Interviewer: What is the target?

Designer: VirS, a helix-turn-helix transcriptional regulator. The site is a surface of strands and loops, with helices alongside.

Interviewer: The target sequence is: MKGLVRSASLTHYAEIARSLNVDPLQQLRLVGLDPRCLLQPDLKIPVEAAARLLDSSARAAGVEDFGLRLAESRNASNLGPLALLWREPTLRAALVALKEFLYLHNQGLVLDIEESGGVVVLRLELVTVCQLSVRQSVELAVAVTYRLLKSLLGNHWHPSVVCFRHCAPRDDSRHHRVLGTSLQFNCLMDGIICRSSDLDRALPSADPEMARHVNQYLNSIRDDSRATLLGQVHQMIWTLLPTGRCSVEQVAAHLGRDRRTLHRQLTREGETFSSLLDQVRTELATRYLANPHHPLSEIAGVLGFSELSAFSRWFSRLFECSPSSWRTRSSPSAASKQPAQLFRTSA

The starting minibinder is: MKERRRRIEEKIFNLLLNQIDANKEGEFDDEESKKKFDKLKRKVKRHIKRLSKRVLRFLIILLKVLKAQHPALKEDVEELIDFLRKAARKKQQ

The predicted pose of the binder on its target:
């Protein structure tokens, strides 16, 4: 199963739910989560189940700030081994490393760092296959990042703006209290904008020798996972493709490699970036098509096609029918078909 | 040439960010704010053809912050945002 997050993402969930007169065990049952995920921080749970839990709990409580309440309850240790990245010499180095290793914590959460003209955009995206409301999970992720930046840069520091794609809540008082007065809704992205010079500040906890050991340790955790290079690339394409920012350069960056090195390594394994991209597109296409309400043009966009006709030609070549014909033959009761397993067995 | 474009972008963002930061620390002097914004607007319009679509999007996000901080500038800021949106649509790649 892809798209897992550490159960630490639910730290203090039960306390917050109870404080709002929401039964946490009932909510966990509703989304199919084992209650042990509240007791053990390193269990792996589905990102979509965690997102549904926060959404359902916010609705049951009648609040729009459930994710922020969780963010306020936490400290840096919640990130587990990733908290050791604060030993890097600068915030920039720590964030670059965080981008590389974030998937060890949350496989559905993508951090991008864009820089232009002395402005840095820290873009956070939560990637899901099914259509569901992610606003509470996104607010949690952005608020955790914001609070981390405050703790590292000092209580007097503020970003230039905090942005959300979703609309403002009816009562935004907690949003302003937690995230400051420079908060914008209905934006083109979720994230934080700050000055490039903020990222170049030395971290008070910097320890270059420890930072080297931390990076070695995090790499060893990555190598000890059961994922091969092909599996890691496949997972990264799965995560990045719906964001519209999937390229061989981006996948390589998230794996701590440059493009040329990744290409050589894939070739040794008998694959190319393009062949793995097709495998992921095939798997996602059938899952997106299982939702009859999902417009074909949106599916094409999420799969990285510039237009619907390109998606239709690609799909027809591989499935020998149009996407619309596939959806018609694949009734809701037959939506569980998994043709991606057929394509993966050729290796 | 690429270095000069980066310096132009940096100057534009510095003007905008400095105005946003000044509001967080201080009071609103409507005439001073108007003067600073007019300088920003002239610089943006002068260099509009050299600004990438990404820079235009960043500017729009930050201008919305300025609009919220300075009600007296609301119409002027909205005019610049509309100008940037039109310029961004013309820059199809």
């Amino acid at each position: 199963m892809k798209g897992l997050v550490r159960s630490a993402s639910l730290t203090h969930y039960a306390e917050i739910a109870r404080s709002l007169n929401v039964d946490p065990l009932q909510q966990l049952r509703l989304v199919g989560l084992d209650p042990r995920c509240l007791l053990q921080p390193d269990l792996k749970i589905p990102v979509e189940a965690a997102a549904r839990l926060l959404d359902s709990s916010a609705r049951a409580a009648g609040v729009e700030d459930f994710g922020l309440r969780l963010a306020e309850s936490r400290n840096a240790s919640n990130l587990g081994p990733l908290a050791l990245l604060w030993r890097e010499p600068t915030l920039r180095a720590a964030l670059v490393a965080l981008k590389e290793f974030l998937y060890l914590h949350n496989q559905g959460l993508v951090l991008d760092i864009e820089e232009s003209g002395g402005v840095v955009v820290l873009r956070l995206e939560l990637v899901t296959v099914c259509q569901l409301s992610v606003r509470q999970s996104v607010e949690l992720a952005v608020a955790v990042t914001y609070r981390l930046l405050k703790s590292l840069l000092g209580n007097h520091w503020h970003p230039s703006v905090v942005c959300f794609r979703h609309c403002a809540p009816r009562d935004d008082s907690r949003h302003h209290r937690v995230l400051g007065t420079s908060l914008q809704f209905n934006c083109l992205m979720d994230g934080i904008i700050c000055r490039s010079s903020d990222l170049d500040r030395a971290l008070p906890s910097a320890d270059p020798e420890m930072a080297r050991h931390v990076n070695q340790y995090l790499n060893s955790i990555r190598d000890d996972s059961r994922a091969t290079l092909l599996g890691q690339v496949h997972q990264m394409i799965w995560t990045l493709l719906p964001t519209g920012r999937c390229s061989v350069e981006q996948v390589a960056a998230h794996l701590g490699r440059d493009r040329r090195t990744l290409h050589r390594q894939l070739t040794r394994e008998g694959e190319t970036f393009s062949s793995l991209l097709d495998q992921v597109r095939t798997e996602l296409a059938t899952r997106y098509l299982a939702n009859p309400h999902h417009p074909l043009s949106e599916i094409a966009g999420v799969l990285g096609f510039s237009e619907l006709s390109a998606f239709s030609r690609w799909f027809s070549r591989l499935f020998e029918c149009s996407p619309s014909s596939w959806r018609t033959r694949s009734s809701p009761s037959a939506a569980s078909k998994q043709p991606a397993q057929l394509f993966r067995t050729s290796a | 040439m690429k270095e000069r474009r980066r310096r132009i972008e940096e100057k534009i963002f510095n003007l905008l960010l400095n105005q946003i930061d000044a509001n967080k620390e201080g009071e609103f002097d409507d005439e001073e704010s108007k003067k600073k914004f007019d300088k920003l607007k002239r610089k943006v319009k002068r260099h509009i053809k050299r600004l990438s679509k990404r820079v235009l999007r960043f500017l729009i996000i930050l201008l919305k912050v300025l609009k919220a901080q300075h009600p007296a500038l609301k119409e002027d800021v909205e005019e610049l945002i509309d100008f940037l949106r039109k310029a961004a649509r013309k820059k199809q790649q």

How do they meet?

Designer: The binder has 93 residues, so every number above 100 here belongs to the target. Binder helix 1 runs past Gly117, Val119 and Arg195, while helix 3 rests on Val121, Val161 and Ile193. All structures and outcomes here are computed, not measured. Each candidate is built on the baseline, the best design so far.

Interviewer: What happens with Asn23→Ile and Lys24→Arg?

Designer: That candidate is a far poorer predicted binder. In helix 1, Lys24 hydrogen-bonds to Ser182 and the Pro159 backbone, while Asn23 has no lasting contact. The mutant has no reliable placement on the target, so the cause is unclear.

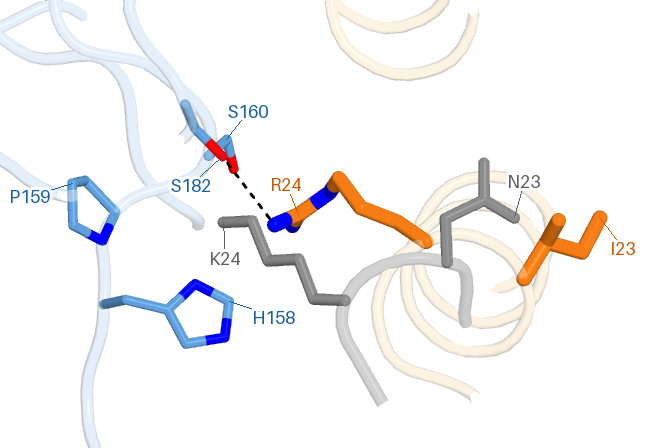
Asn23→Ile and Lys24→Arg near His158, Pro159, Ser160 and Ser182, with old side chains gray, new ones orange and target residues blue. Each close-up shows one of several predicted models, with close polar atoms joined by dashes; the discussion ignores those that don't recur across predictions.

Interviewer: And Leu17→Trp with Leu62→Gly?

Designer: This is also a much poorer predicted binder, with no trustworthy pose. Leu17 in helix 1 rests against Arg195, and Leu62 in helix 3 against Ile193. Tryptophan may crowd the former spot, while glycine removes a side chain and tends to weaken helices. Either could be responsible.

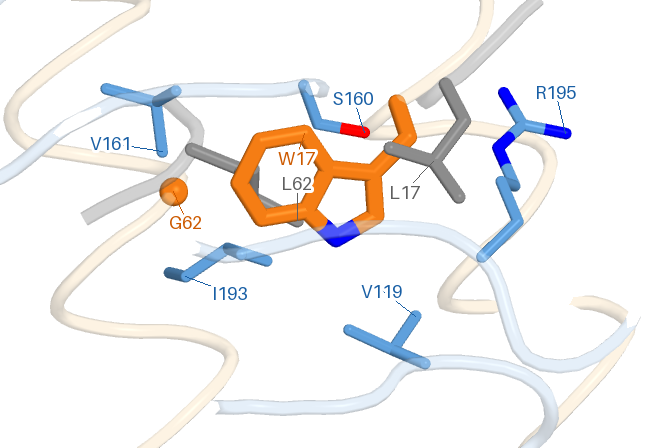
Leu17→Trp and Leu62→Gly near Val119, Val161, Ile193 and Arg195.

Interviewer: What about Glu9→Ile and Leu17→His?

Designer: They make a poorer predicted binder. Glu9, in helix 1, only grazes Ser116 and Gly117, and Leu17 lies on Arg195. The model cannot place this candidate confidently, leaving no new contacts to interpret.

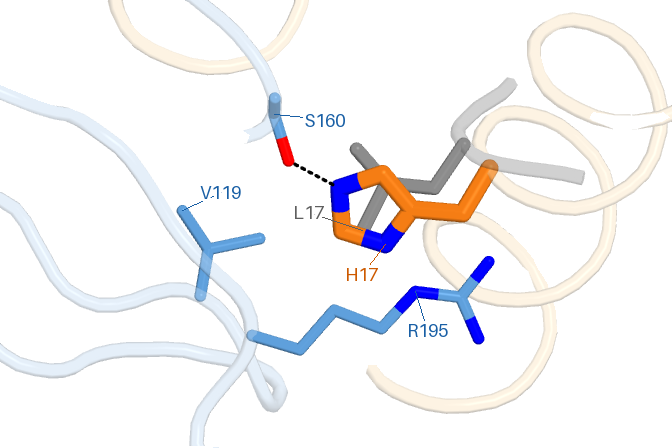
Leu17→His near Val119, Ser160 and Arg195.

Interviewer: And Leu17→His alone?

Designer: It is a far better predicted binder and becomes the baseline. Histidine keeps the packing against Arg195 and adds a hydrogen bond to Ser160, which leucine's side chain cannot make. A compact polar ring seems to suit this spot. Elsewhere, Asn14 replaces Asn18 and Asp21 as a polar partner of Arg195, and Arg54 gains a salt bridge to Glu114. The comparison also implicates Ile9 in the previous candidate.

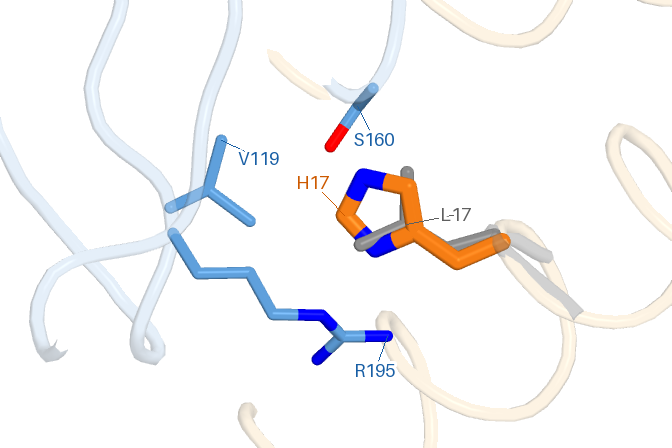
Leu17→His near Val119, Ser160 and Arg195, with the old binder laid onto the new pose.

Interviewer: How do Asp21→Met and Lys24→Arg fare?

Designer: The result is a poorer predicted binder. Asp21, which only brushes Ser160 in this baseline, becomes a methionine lying against His158. Arg24 keeps the hydrogen bond to Ser182 and adds bonds to His158 and Thr181. But the binder shifts, and Glu10 and Phe13 leave Gly117. Gains at one end of helix 1 may come at the other end's expense.

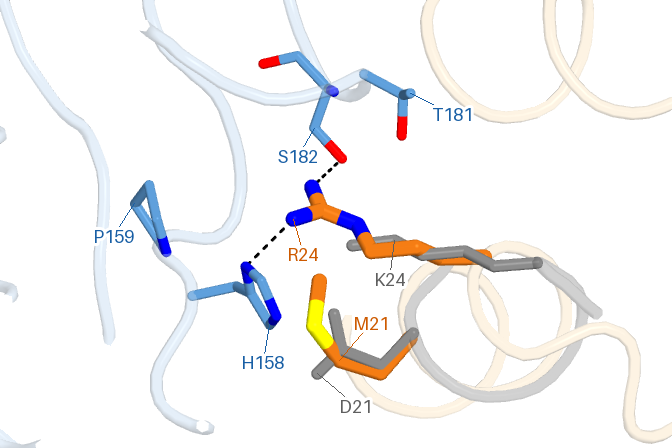
Asp21→Met and Lys24→Arg near His158, Pro159, Thr181 and Ser182, with the old binder overlaid on the new pose.

Interviewer: What of Glu10→Lys with Val65→Thr?

Designer: That pair gives a poorer predicted binder. Glu10 sits against Gly117, whereas the oppositely charged lysine hardly reaches it. In helix 3, Val65's packing on Val161 and Gln184 gives way to a threonine hydrogen bond with Gln184. The pose moves too, and I cannot separate the mutations' effects.

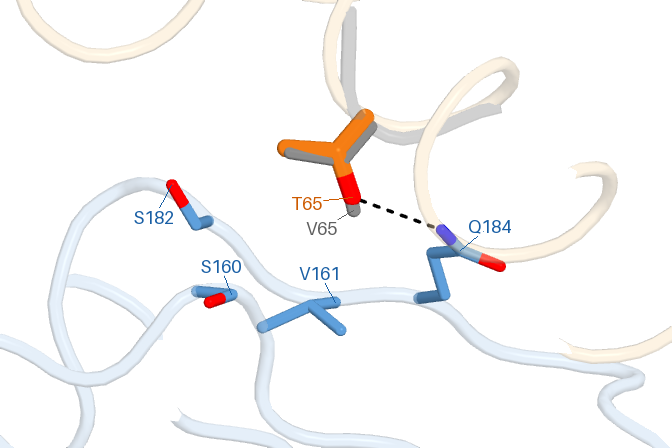
Val65→Thr near Ser160, Val161, Ser182 and Gln184, with the old binder overlaid on the new pose.

Interviewer: And Lys24→Arg with Ala88→Ile?

Designer: It is a comparable predicted binder, so the baseline stays. Arg24 retains the bond to Ser182 and also reaches His158 and the Pro159 backbone as the pose shifts. Position 88, in helix 4, has no steady contact either way. Arginine thus looks tolerable at 24, casting some suspicion on its earlier companions, Ile23 and Met21.

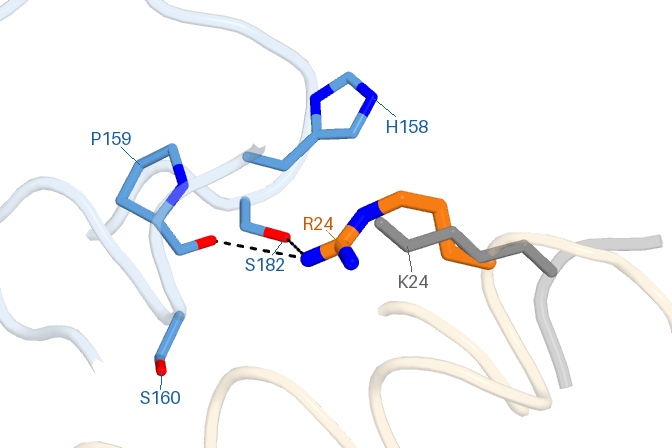
Lys24→Arg near His158, Pro159, Ser160 and Ser182, with the old binder overlaid on the new pose.

Interviewer: What do Arg57→Met and Lys64→Gly do?

Designer: They leave it about as good a predicted binder, and are not kept. These helix 3 residues give up salt bridges, Arg57 to Glu114 and Lys64 to Glu298. Met57 settles against Leu188, while Gly64 merely skims Gln184. In the shifted pose, Ile61 gains a backbone hydrogen bond to Gln184 and packing on Cys187, which may compensate.

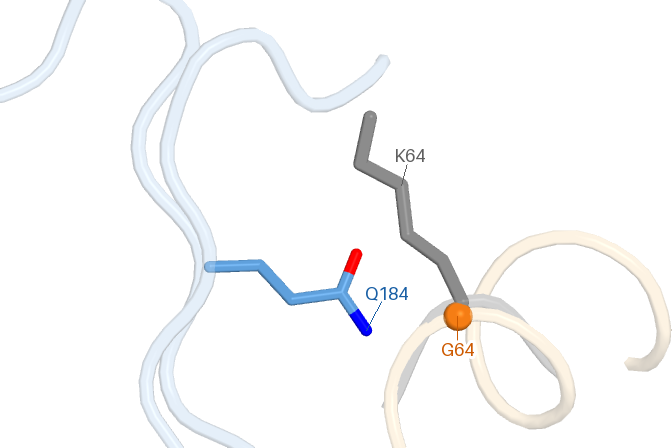
Lys64→Gly near Gln184, with the old binder overlaid on the new pose.

Interviewer: How about Glu9→Asp and Phe13→Tyr?

Designer: The candidate is a far poorer predicted binder, without a dependable pose. Aspartate shortens a side chain that only grazes Ser116 and Gly117. Phe13, in helix 1, lies on Gly117 and Val119, where tyrosine's hydroxyl might lack room or a partner. Neither change is isolated here.

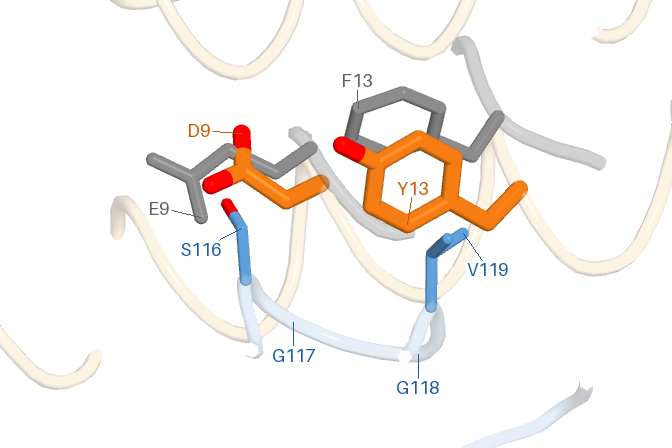
Glu9→Asp and Phe13→Tyr near Ser116, Gly117, Gly118 and Val119.

Interviewer: And Gln69→Gly with Arg85→Val?

Designer: A poorer predicted binder results. Gln69 in helix 3 rests against Gln184, and Arg85 in helix 4 forms a salt bridge with Glu298. Neither replacement keeps a steady contact, so these long polar side chains may help secure the interface's edge.

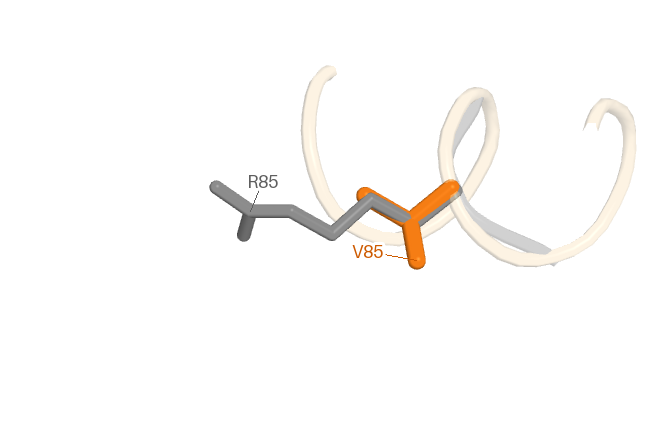
Arg85→Val with the old binder overlaid on the new pose, and no target residue close enough to draw.

Interviewer: What does Gln92→Leu do?

Designer: It gives an essentially equivalent predicted binder, and the baseline stands. Neither side chain in this terminal loop holds on to the target. Lys64 loses a hydrogen bond to His294, with no evident cost.

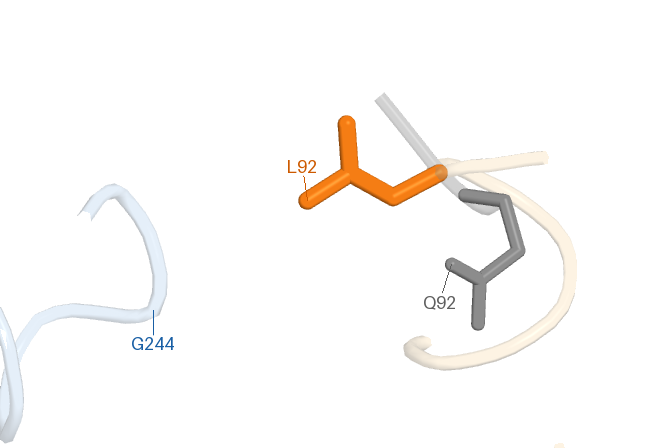
Gln92→Leu near Gly244.

Interviewer: And Ala68→Asp?

Designer: That is a much poorer predicted binder. Ala68, in helix 3, just brushes Gln184, and aspartate makes a hydrogen bond to it. Yet Arg57 leaves Thr243 and comes near the like-charged Arg123, and Asn14 loses Arg195. Perhaps the cost of accommodating a larger, charged group outweighs the new bond.

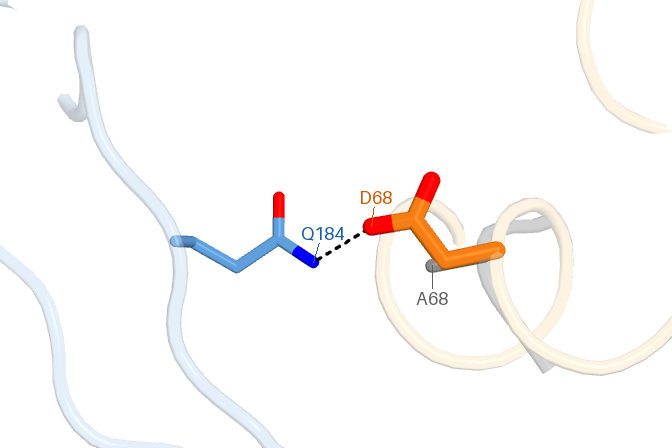
Ala68→Asp near Gln184, with the old binder overlaid on the new pose.

Interviewer: What about Glu9→Arg with Ser52→His?

Designer: This one is a poorer predicted binder. Arg9 skims Ser116 and Gly117 as glutamate does, and loop residue 52 loses its faint touch on Ser116. The pose shifts, taking Phe13 off Gly117. That may matter, but the mutated residues' own contacts explain little.

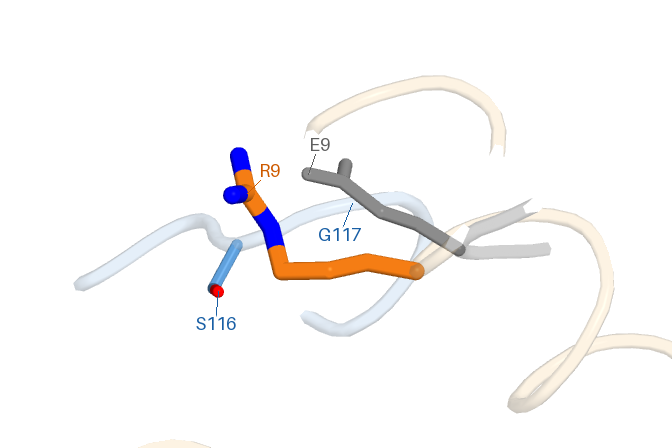
Glu9→Arg near Ser116 and Gly117.

Interviewer: And Phe13→Tyr with Lys67→Gln?

Designer: It is a far poorer predicted binder, and its placement is unreliable. Lys67 in helix 3 has only a glancing contact with Glu298, whereas Phe13 sits on Gly117 and Val119. Both Tyr13 candidates fare badly, so I suspect the hydroxyl, although it never appears alone.

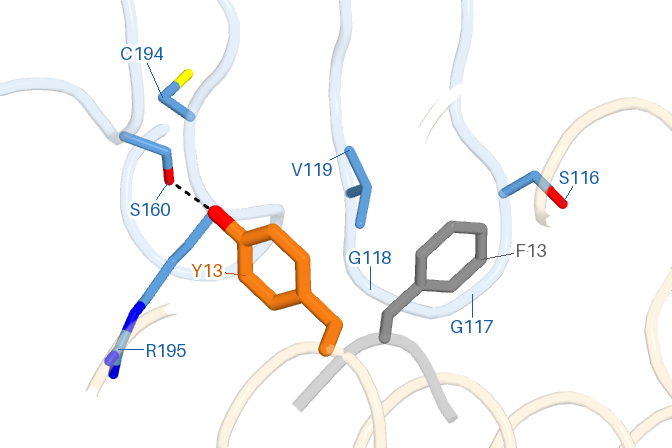
Phe13→Tyr near Ser116, Gly117, Val119 and Arg195.

Interviewer: What happens with Phe58→Ile and Gln92→Leu?

Designer: They make a better predicted binder, and both enter the baseline. Phe58 in helix 3 spreads across Glu114, Glu115, Ser116, Val119 and Val121, while isoleucine rests just on Val121. Leu92 now meets Gly301. As the binder shifts, Glu9 hydrogen-bonds to Ser116, Asp21 regains its salt bridge with Arg195, and Ile61's backbone bonds to Gln184. Since Gln92→Leu alone is neutral, the smaller Ile58 probably allows this reseating, though Leu92 may contribute in the new pose.

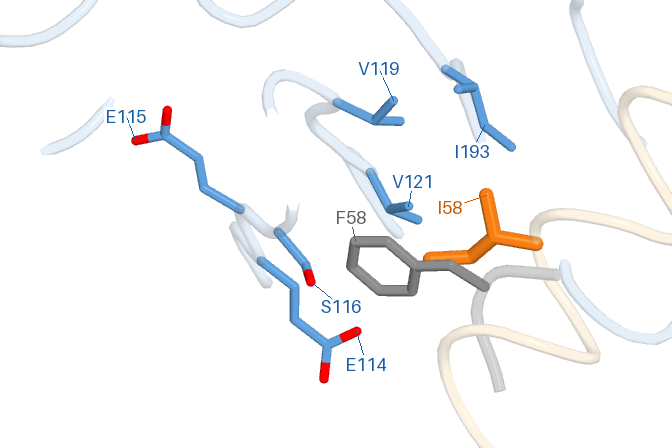
Phe58→Ile near Glu114, Ser116, Val119, Val121 and Ile193.

Interviewer: And Arg57→Leu with Val65→Thr?

Designer: This is a better predicted binder, and becomes the baseline. Arg57 gives up hydrogen bonds to the backbones of Pro242 and Gly301, and leucine only brushes Leu188. Val65's packing on Val161 becomes light threonine contact with Ser160, Val161, Ser182 and Gln184. Those losses do not explain the gain. It may come from Asn18 bonding to Arg195 and Ile61 settling on Cys187. Thr65 also appears in a poorer candidate, so neither mutation can take sole credit.

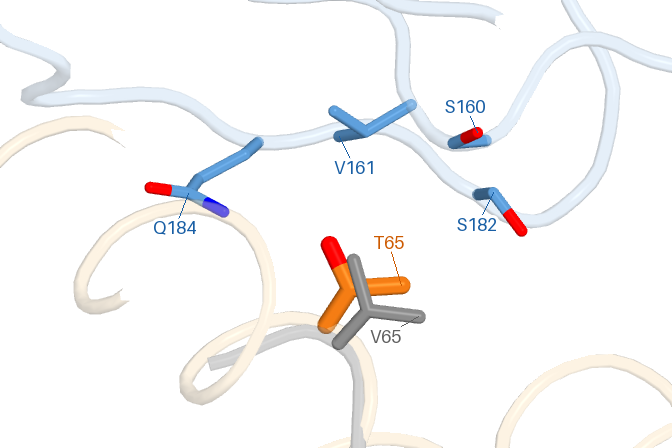
Val65→Thr near Ser160, Val161, Ser182 and Gln184.

Interviewer: What about Leu62→Ile and Arg85→Met?

Designer: Together they give a poorer predicted binder. Ile62 packs against Ile193, which leucine only grazes in this baseline. But uncharged Met85 cannot keep the salt bridge to Glu298, and Asn18 loses Arg195. Both candidates lacking Arg85 fall back, suggesting that its charge matters, though each carries another mutation.

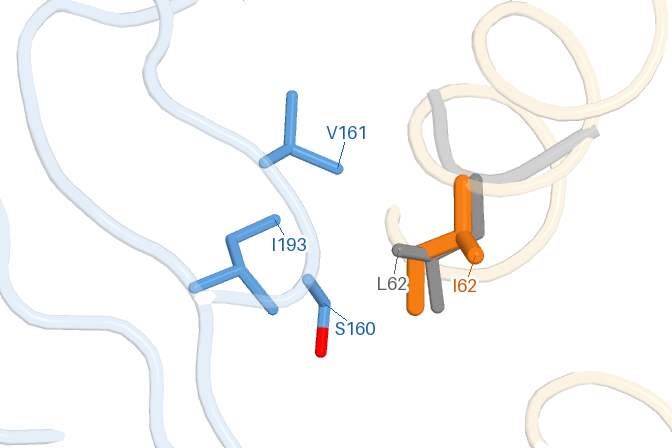
Leu62→Ile near Ser160, Val161 and Ile193.

Interviewer: Which design comes out best?

Designer: The one carrying Leu17→His, Arg57→Leu, Phe58→Ile, Val65→Thr and Gln92→Leu. It is a far better predicted binder than the start, with a confidently modelled interface.

Its sequence is: MKERRRRIEEKIFNLLHNQIDANKEGEFDDEESKKKFDKLKRKVKRHIKRLSKRVLLILIILLKTLKAQHPALKEDVEELIDFLRKAARKKLQ

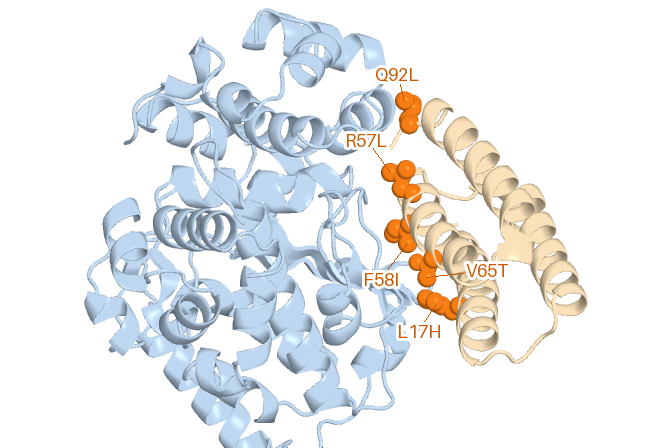
The final complex, with the target pale blue, the binder pale orange and side chains that differ from the start as orange spheres.

Interviewer: So what does this target want from a binder?

Designer: In helix 1, the predictions most clearly favor histidine at 17, packing on Arg195 and bonding to Ser160. Asn18 and Asp21 give Arg195 polar partners. Phenylalanine suits position 13, over Gly117 and Val119, with glutamates at 9 and 10 beside Ser116 and Gly117.

In helix 3, they favor medium-sized aliphatic side chains: Ile58 on Val121, and Ile61 on Cys187 and Ile193. Leu57 and Thr65 are favored as a pair. Around these, long polar residues reach partners, with Arg54 meeting Glu114, Gln69 meeting Ser182, and helix 4's Arg85 meeting Glu298.

The predictions argue against aspartate at 68 and isoleucine at 9. Less certainly, they disfavor tyrosine at 13, losing the charge at 85, and combining tryptophan at 17 with glycine at 62. An added hydrogen bond is not enough if the rest of the binder sits less well.